# Shaping a minibinder for an AP complex sigma subunit

Our target is the sigma subunit of an AP complex from Sarcocystidae. The site is a largely helical patch with exposed hydrophobic and acidic side chains, bordered by loops and strands.

Target sequence: MIRFVLLLNRQGKTRLSRWYEGGLSDQEKWKVESGIHAAVLQRQRRWANILDFRSYHLVYRQYAGLVFVVCIDSTENDLAVYEGIQLFVELLDKYFGTVCELDIIFHVDKVYFLLDQFIQAGEIVQTSPKLIVSRAKRLDGLD

We start from this 65-residue, two-helix minibinder: NEEEDELELQRFKAKYLAIRRRLRRGGKSPAERAELLQMLRDLVQEYERFVDEAEERRRRRRAAQ

In silico complex, binder last:
């Protein structure tokens, strides 16, 4: 399963954090996230996008000024998650029209909604960006 | 002060929304669209600079206490 998803900027600030497993306090999660920031942001771009940090197996990709980090357990496939990150970015691009960090900052609730349509209970449940975006835009019309 | 920072943040949000509204409207050439996207990238840089300066001002006030 996917244990958690983080979206970081290049300065080490968390823009989004979704944990699918319980058992950690907000303070404990923040400490883990801070360690991951340091570990991921220090890596060279040419290195593999897979990293073990303590007990956490991480798959990450960088897009523009953002770093997408996904933690998985041993039952999950690295390559599937690596491609899943790109699919989520394509989803954001389709919804926002060439996504940028300000879209995340000013519409964080919508980004969480889109993520929750893509991943549920630590599993990728929908792989069609068009279907997710259509649902999100229909709900925009109700507000 | 924090009140002035909040007003400036609202001005950034207003600029962001105005650019996004223009991008949603039809009838734009690829060049016009690229210009609007460049304006968003420039606004991201301005926002980052503002946030860094605002954090520096807060640190200076804490140090003075």
């Amino acid at each position: 399963m996917i244990r958690f998803v983080l979206l970081l900027n290049r300065q080490g600030k968390t823009r989004l954090s979704r944990w699918y497993e319980g058992g950690l306090s907000d303070q404990e999660k923040w400490k883990v996230e801070s360690g991951i920031h340091a570990a991921v942001l220090q890596r060279q771009r040419r290195w593999a996008n897979i990293l073990d940090f303590r007990s956490y197996h991480l798959v990450y990709r960088q897009y523009a000024g953002l770093v997408f980090v996904v933690c998985i357990d041993s039952t999950e496939n690295d390559l599937a998650v690596y491609e899943g990150i790109q699919l989520f970015v394509e989803l954001l691009d389709k919804y926002f029209g060439t996504v940028c960090e300000l879209d995340i900052i000013f519409h964080v609730d919508k980004v969480y909604f889109l993520l929750d349509q893509f991943i549920q209970a630590g599993e990728i449940v929908q792989t069609s960006p068009k279907l997710i975006v259509s649902r999100a835009k229909r709900l925009d019309g109700l507000d | 002060n924090e009140e002035e920072d909040e007003l400036e943040l609202q001005r950034f949000k207003a600029k962001y929304l105005a650019i996004r509204r223009r991008l949603r409207r039809g009838g734009k050439s690829p060049a016009e669209r690229a210009e609007l996207l460049q304006m968003l990238r420039d606004l991201v840089q301005e926002y980052e600079r503002f946030v860094d300066e605002a954090e520096e001002r807060r640190r200076r006030r804490r140090a003075a206490q």

Structures and binding effects here are model predictions, and experiments could show something different.

On the binder's first helix, Tyr16 lies against target Leu102, Asp103, Phe106 and His107, hydrogen bonding to Asp103 and His107. Binder Arg20 forms a salt bridge with that same aspartate and hydrogen bonds to the backbone of target Phe96, Gly97 and Thr98. From the second helix, Leu43, Val44 and Tyr47 gather around target Leu102.

We compare each mutant with the best design so far, the incumbent. Substitutions always refer to the binder.

## Phe12 to Leu

The interaction made by the Phe12 to Leu mutant is predicted to gain strength over the starting design. On the first helix, the phenylalanine only grazes target Phe106, and the leucine makes no lasting contact, so the contacts don't explain the gain. We carry Leu12 forward.

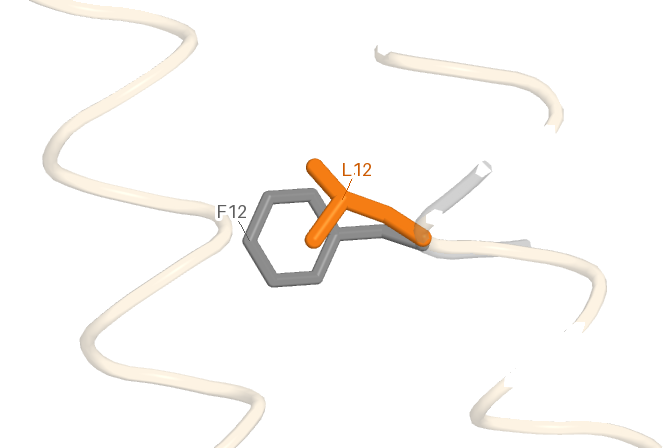
Phe12 to Leu, with the old side chain gray and the new one orange; target residues, blue in these close-ups, are too distant to appear. The close-ups each come from a single predicted structure, whose polar contacts are dashed; the text follows the consensus of the predictions, so the two can differ.

## Arg20 to Phe and Leu43 to Trp

Here Arg20 to Phe with Leu43 to Trp sharply lowers predicted binding. The mutant cannot be placed reliably on the target. Phenylalanine can supply neither the arginine's hydrogen bonds nor its salt bridge, and tryptophan may crowd target Leu102. Either could be responsible, and we keep neither.

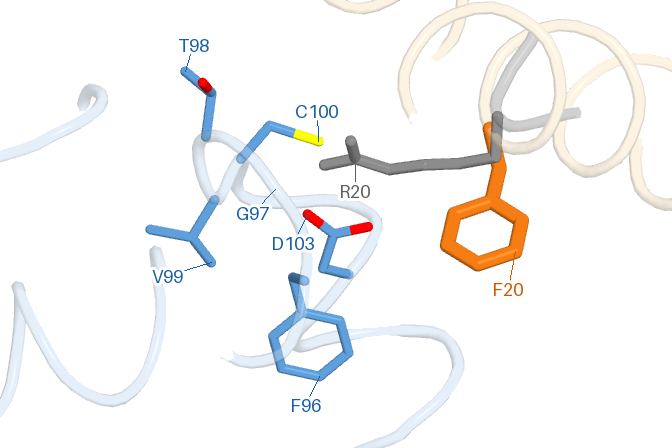
Arg20 to Phe, overlaid on the incumbent's pose, with target Phe96 through Cys100 and Asp103.

## Tyr16 to Val and Arg20 to Thr

We evaluate Tyr16 to Val with Arg20 to Thr, and the result is predicted to be a far looser binder than the incumbent. No dependable binding mode emerges. Both new side chains are short, and probably cannot reach target Asp103 as the originals do.

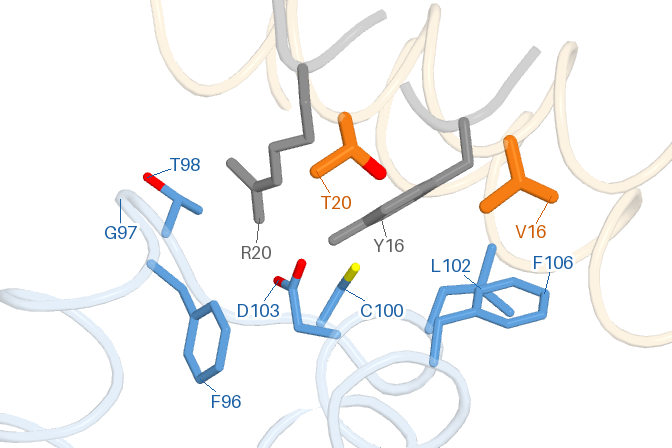
Tyr16 to Val and Arg20 to Thr, with target residues including Thr98, Leu102, Asp103 and Phe106.

## Tyr16 to Arg and Arg20 to Asn

With Tyr16 to Arg and Arg20 to Asn, the modelled interaction loses a great deal of strength. Its placement is again uncertain. The pair still offers an arginine, but moving that charge one helical turn apparently cannot replace the original arrangement of ring and charge.

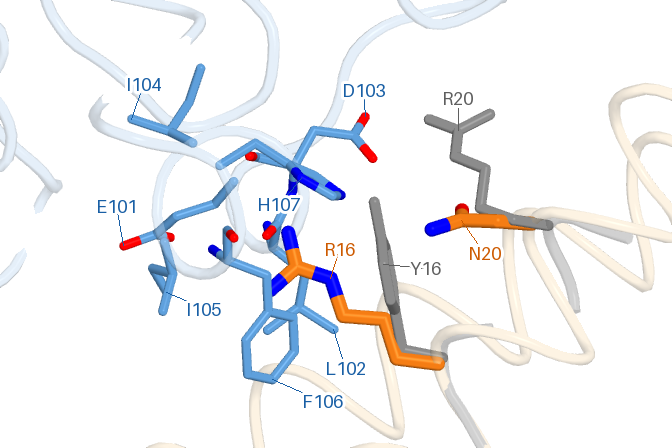
Tyr16 to Arg and Arg20 to Asn, overlaid on the incumbent's pose, with target Glu101 through His107.

## Arg24 to Lys

Here Arg24 to Lys keeps predicted binding steady. This first-helix position stays positive, and neither side chain holds a contact with the target. The incumbent stays.

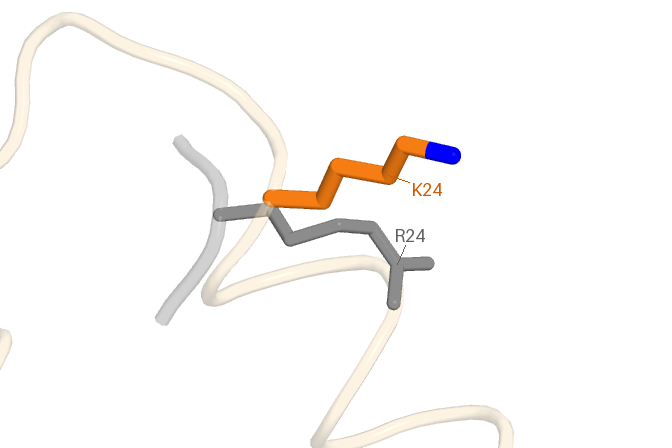
Arg24 to Lys, with no target residue near enough to draw.

## Leu9 to Tyr

Next is Leu9 to Tyr, expected to bind about as tightly as the incumbent. The leucine has no regular partner on the target, whereas the tyrosine reaches Phe106. An added contact need not bring an advantage, and we retain Leu9.

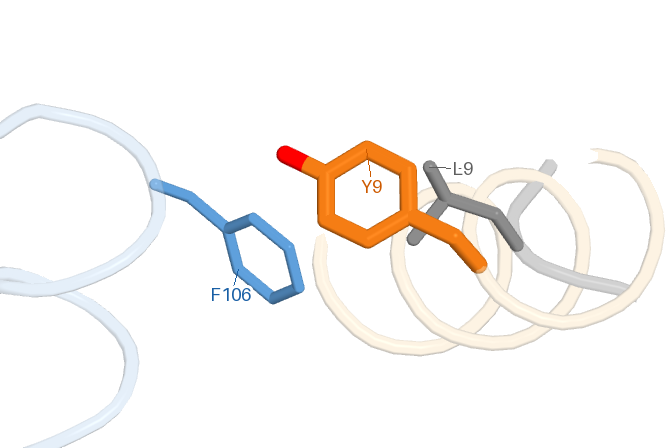
Leu9 to Tyr beside target Phe106.

## Tyr16 to Asp and Val44 to Met

The mutant carrying Tyr16 to Asp and Val44 to Met loses much of the incumbent's predicted strength. It finds no convincing position, even with Arg20 intact. Aspartate removes the ring and would bring negative charge near target Asp103, a plausible cause. But methionine also replaces a valine resting on target Glu101 and Leu102, so we cannot separate the effects.

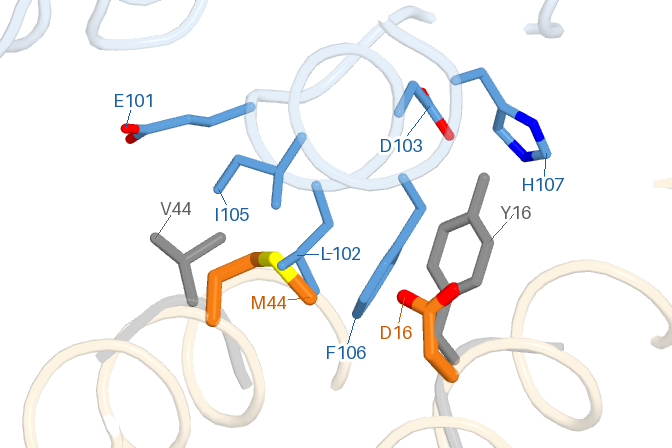
Tyr16 to Asp and Val44 to Met, overlaid on the incumbent's pose, with target residues including Glu101, Leu102 and Asp103.

## Arg20 to Phe

Here Arg20 to Phe, on its own, greatly lowers predicted binding. The complex becomes poorly defined, so this substitution is enough without the earlier tryptophan. We can infer that the position needs what arginine offers: a long, charged side chain that engages both target Asp103 and the nearby backbone.

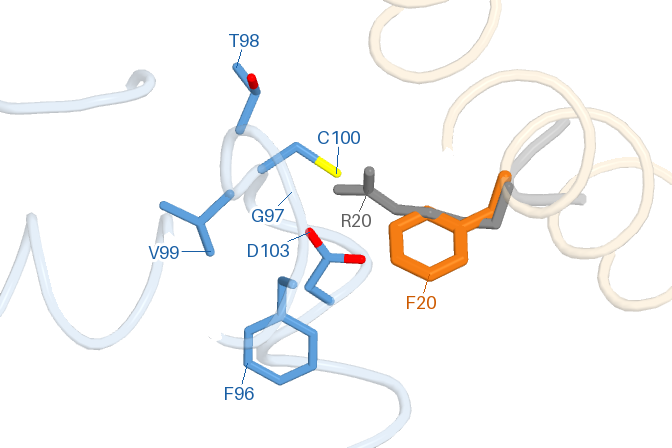
Arg20 to Phe, overlaid on the incumbent's pose, with target Phe96 through Cys100 and Asp103.

## Lys13 to Trp

We turn to the binder's Lys13 to Trp, and get a looser predicted binder than the incumbent. Both side chains rest against target Phe106, so the contacts offer no clear explanation. A flexible lysine may simply fit better than a rigid double ring, and we keep it.

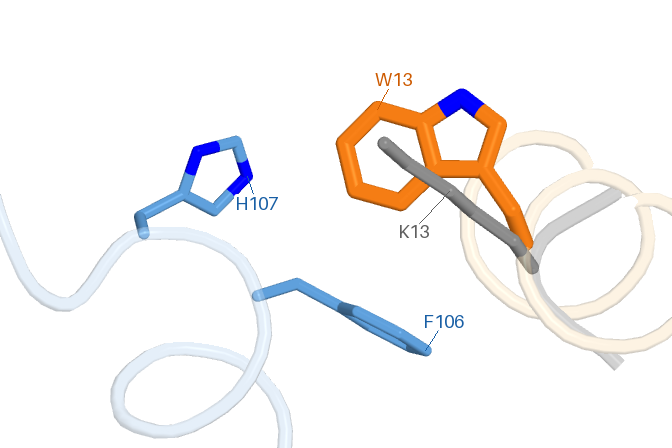
Binder Lys13 to Trp, with target Phe106 and His107.

## Leu37 to Phe

The interaction made by the Leu37 to Phe mutant gains predicted strength over the incumbent. Both residues meet target Thr98 from the second helix, but the broad ring may cover that loop better. Elsewhere, binder Leu40 picks up target Leu102 as Tyr47 lets go, and binder Arg33 loses a hydrogen bond to Thr98. Phe37 joins Leu12 in the incumbent.

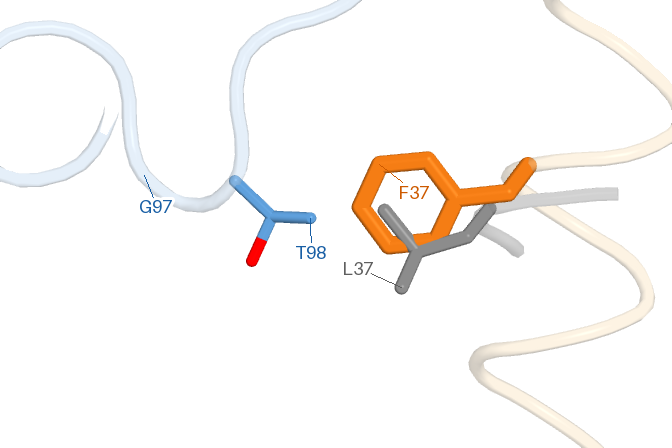
Leu37 to Phe, with target Gly97 and Thr98.

## Val44 to Asn and Glu48 to Asn

Here Val44 to Asn with Glu48 to Asn raises predicted binding. Asn44 lies against target Glu101 and Leu102, as the valine does. Glu48 forms salt bridges with target Lys13 and Arg15, but sits close to the like-charged Glu101. Neutral Asn48 hydrogen bonds to Arg15 without that repulsion, which may help.

Meanwhile, binder Tyr47 returns to target Leu102 as Leu40 leaves, and binder Glu55 pairs with target Lys13. We cannot credit either substitution alone, and both go forward.

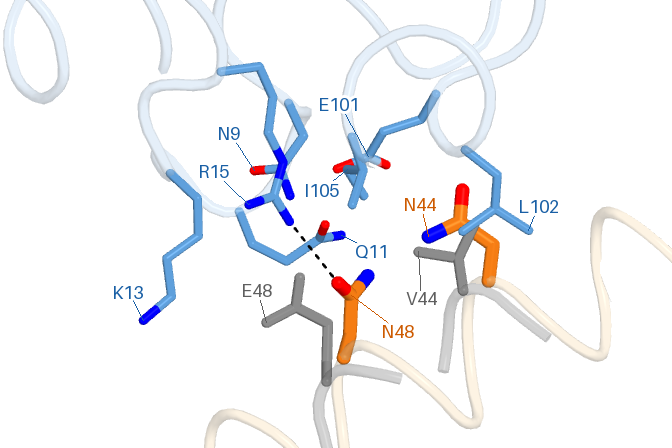
Val44 to Asn and Glu48 to Asn, with target residues including Lys13, Arg15, Glu101 and Leu102.

## Lys15 to Arg and Arg60 to Ala

Now we evaluate Lys15 to Arg with Arg60 to Ala, a mutant predicted to bind about as tightly as the incumbent. Neither position engages the target, before or after. The salt bridge from binder Glu55 to target Lys13 disappears at no evident cost. We keep the incumbent.

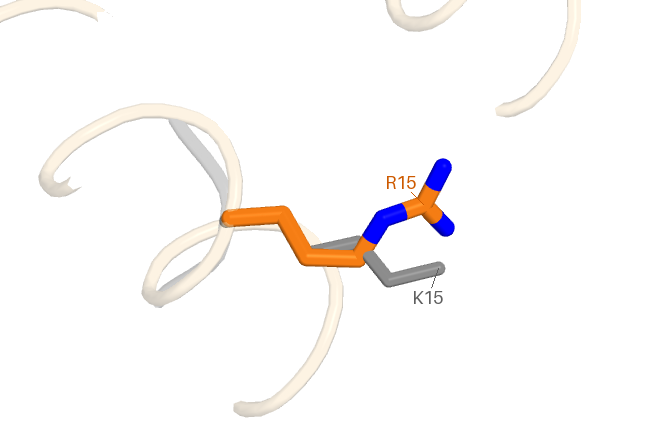
Binder Lys15 to Arg, with no target residue within drawing range.

## Glu3 to Ala and Pro30 to Ser

With Glu3 to Ala and Pro30 to Ser, the modelled interaction keeps the incumbent's strength. These positions lie near the beginnings of the two helices and form no persistent target contacts in either version. Neither substitution is adopted.

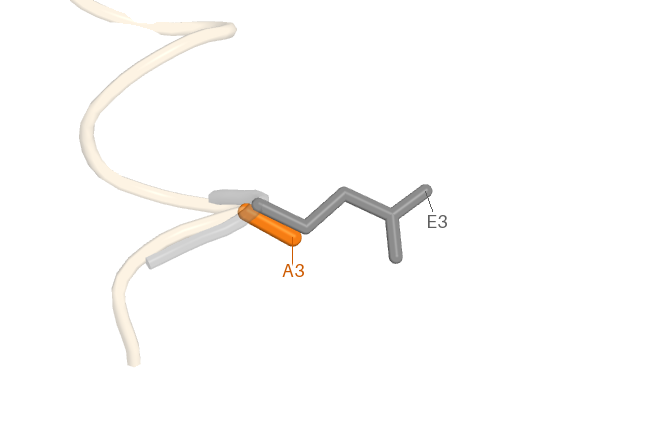
Glu3 to Ala, with no target residue close enough to show.

## Asn44 to Trp

Here Asn44 to Trp lowers predicted binding. The tryptophan still meets target Glu101 and Leu102 and also reaches Gly65. Binder Leu40 gains contact with target Cys100, and binder Asp52 hydrogen bonds to target Gln11. Despite these additions, the ring may be too bulky for a spot that accommodates valine or asparagine. Asn44 stays.

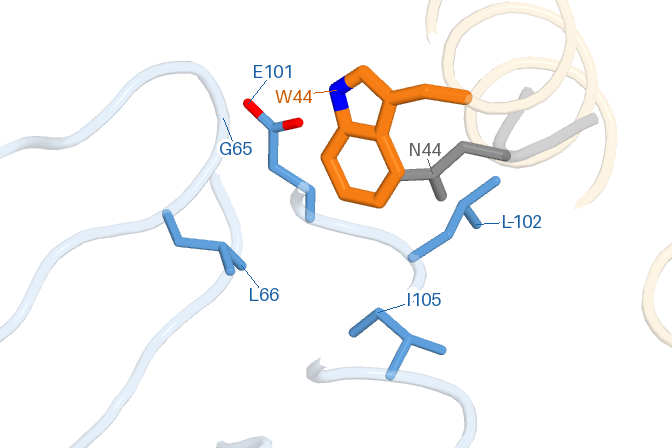
Asn44 to Trp, with target Gly65, Leu66, Glu101, Leu102 and Ile105.

## Tyr16 to Glu and Arg20 to Lys

We examine Tyr16 to Glu with Arg20 to Lys, and expect a far looser binder than the incumbent. The model cannot settle on a trustworthy complex. Lysine preserves the charge but lacks arginine's spread of hydrogen bond donors, while glutamate would put an acid near target Asp103. Either or both may matter.

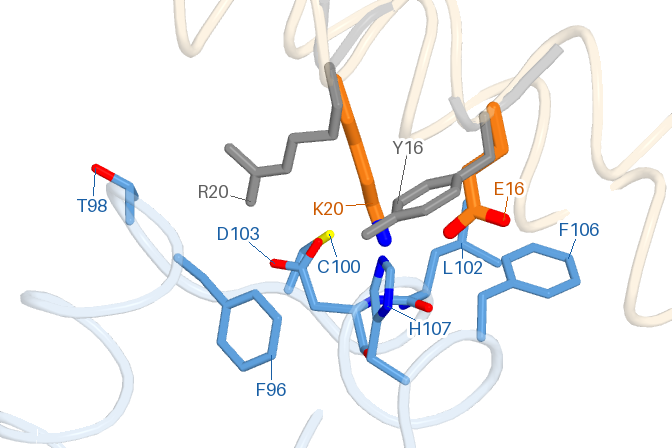
Tyr16 to Glu and Arg20 to Lys, overlaid on the incumbent's pose, with target residues including Thr98, Asp103 and His107.

## Arg33 to His and Phe37 to Tyr

The mutant with Arg33 to His and Phe37 to Tyr holds the incumbent's predicted strength. Position 33 has no stable contact either way. Tyr37 stays against target Thr98 and adds a hydrogen bond to the Gly97 backbone, while binder Asn48 gains one to target Glu101. These bonds may merely replace bonds to water, and the incumbent stands.

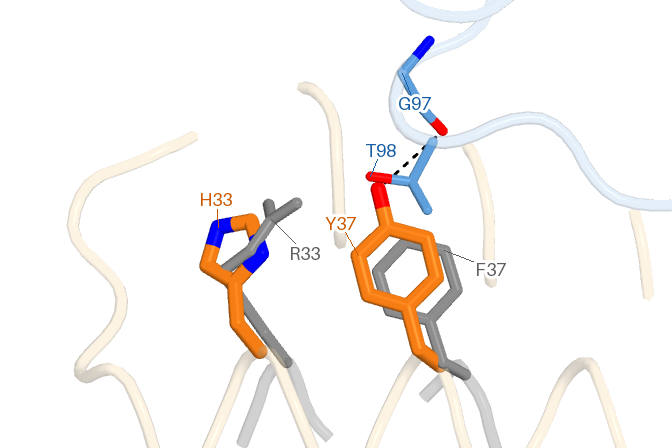
Phe37 to Tyr and Arg33 to His, with target Gly97 and Thr98.

## Glu8 to Gln

Here Glu8 to Gln leaves predicted binding about level. It removes a charge from the first helix where neither residue maintains contact with the target, and we retain Glu8.

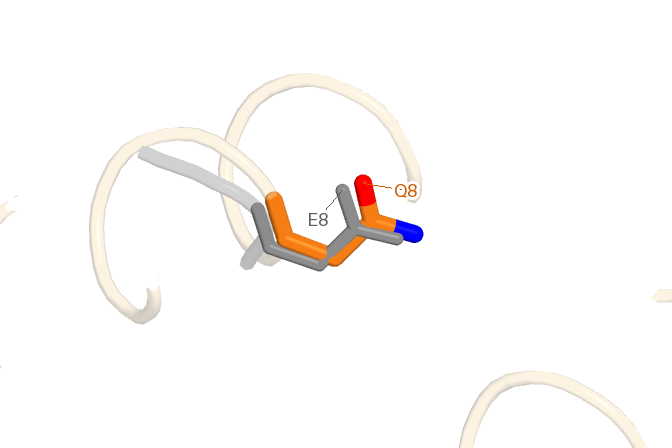
Glu8 to Gln, with no target residue near enough to appear.

## What this target wants from a binder

The best design combines Phe12 to Leu, Leu37 to Phe, Val44 to Asn and Glu48 to Asn. It has a confidently modelled interface and is predicted to bind far better than the start.

Final sequence: NEEEDELELQRLKAKYLAIRRRLRRGGKSPAERAELFQMLRDLNQEYNRFVDEAEERRRRRRAAQ

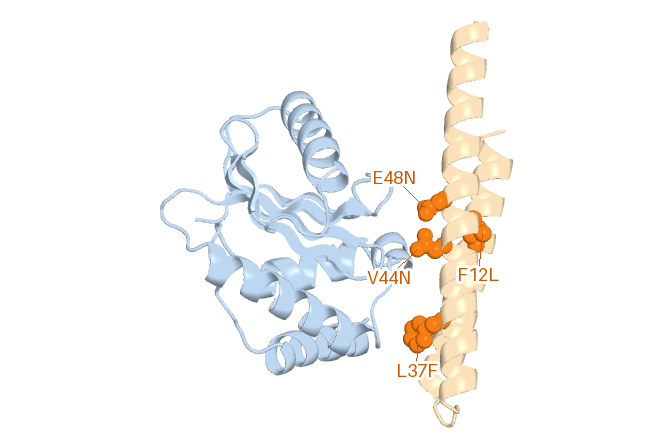
The final complex, with the target pale blue, the binder pale orange and side chains that differ from the start as orange spheres.

The predictions favor keeping binder Arg20 against target Asp103 and the backbone of Phe96 through Thr98. They also favor Tyr16, whose ring and hydroxyl suit the surface around target Leu102, Asp103, Phe106 and His107, though we never change it alone. Beside target Phe106, lysine is preferred to tryptophan at binder position 13.

On the second helix, they favor an aromatic ring at position 37 over target Thr98, with Leu43 and Tyr47 covering target Leu102. A compact residue at 44 and a neutral hydrogen bonder at 48, tested together as asparagines, suit the region around target Glu101 and Arg15. Binder Asp52 and Glu55 pair with target Lys13, although the Glu55 bridge looks dispensable.

The predictions argue against giving up Arg20 or Tyr16, placing tryptophan at 13 or 44, and probably crowding acids near target Glu101 or Asp103. Above all, they favor side chains whose size and charge fit the site over those that simply touch more of it.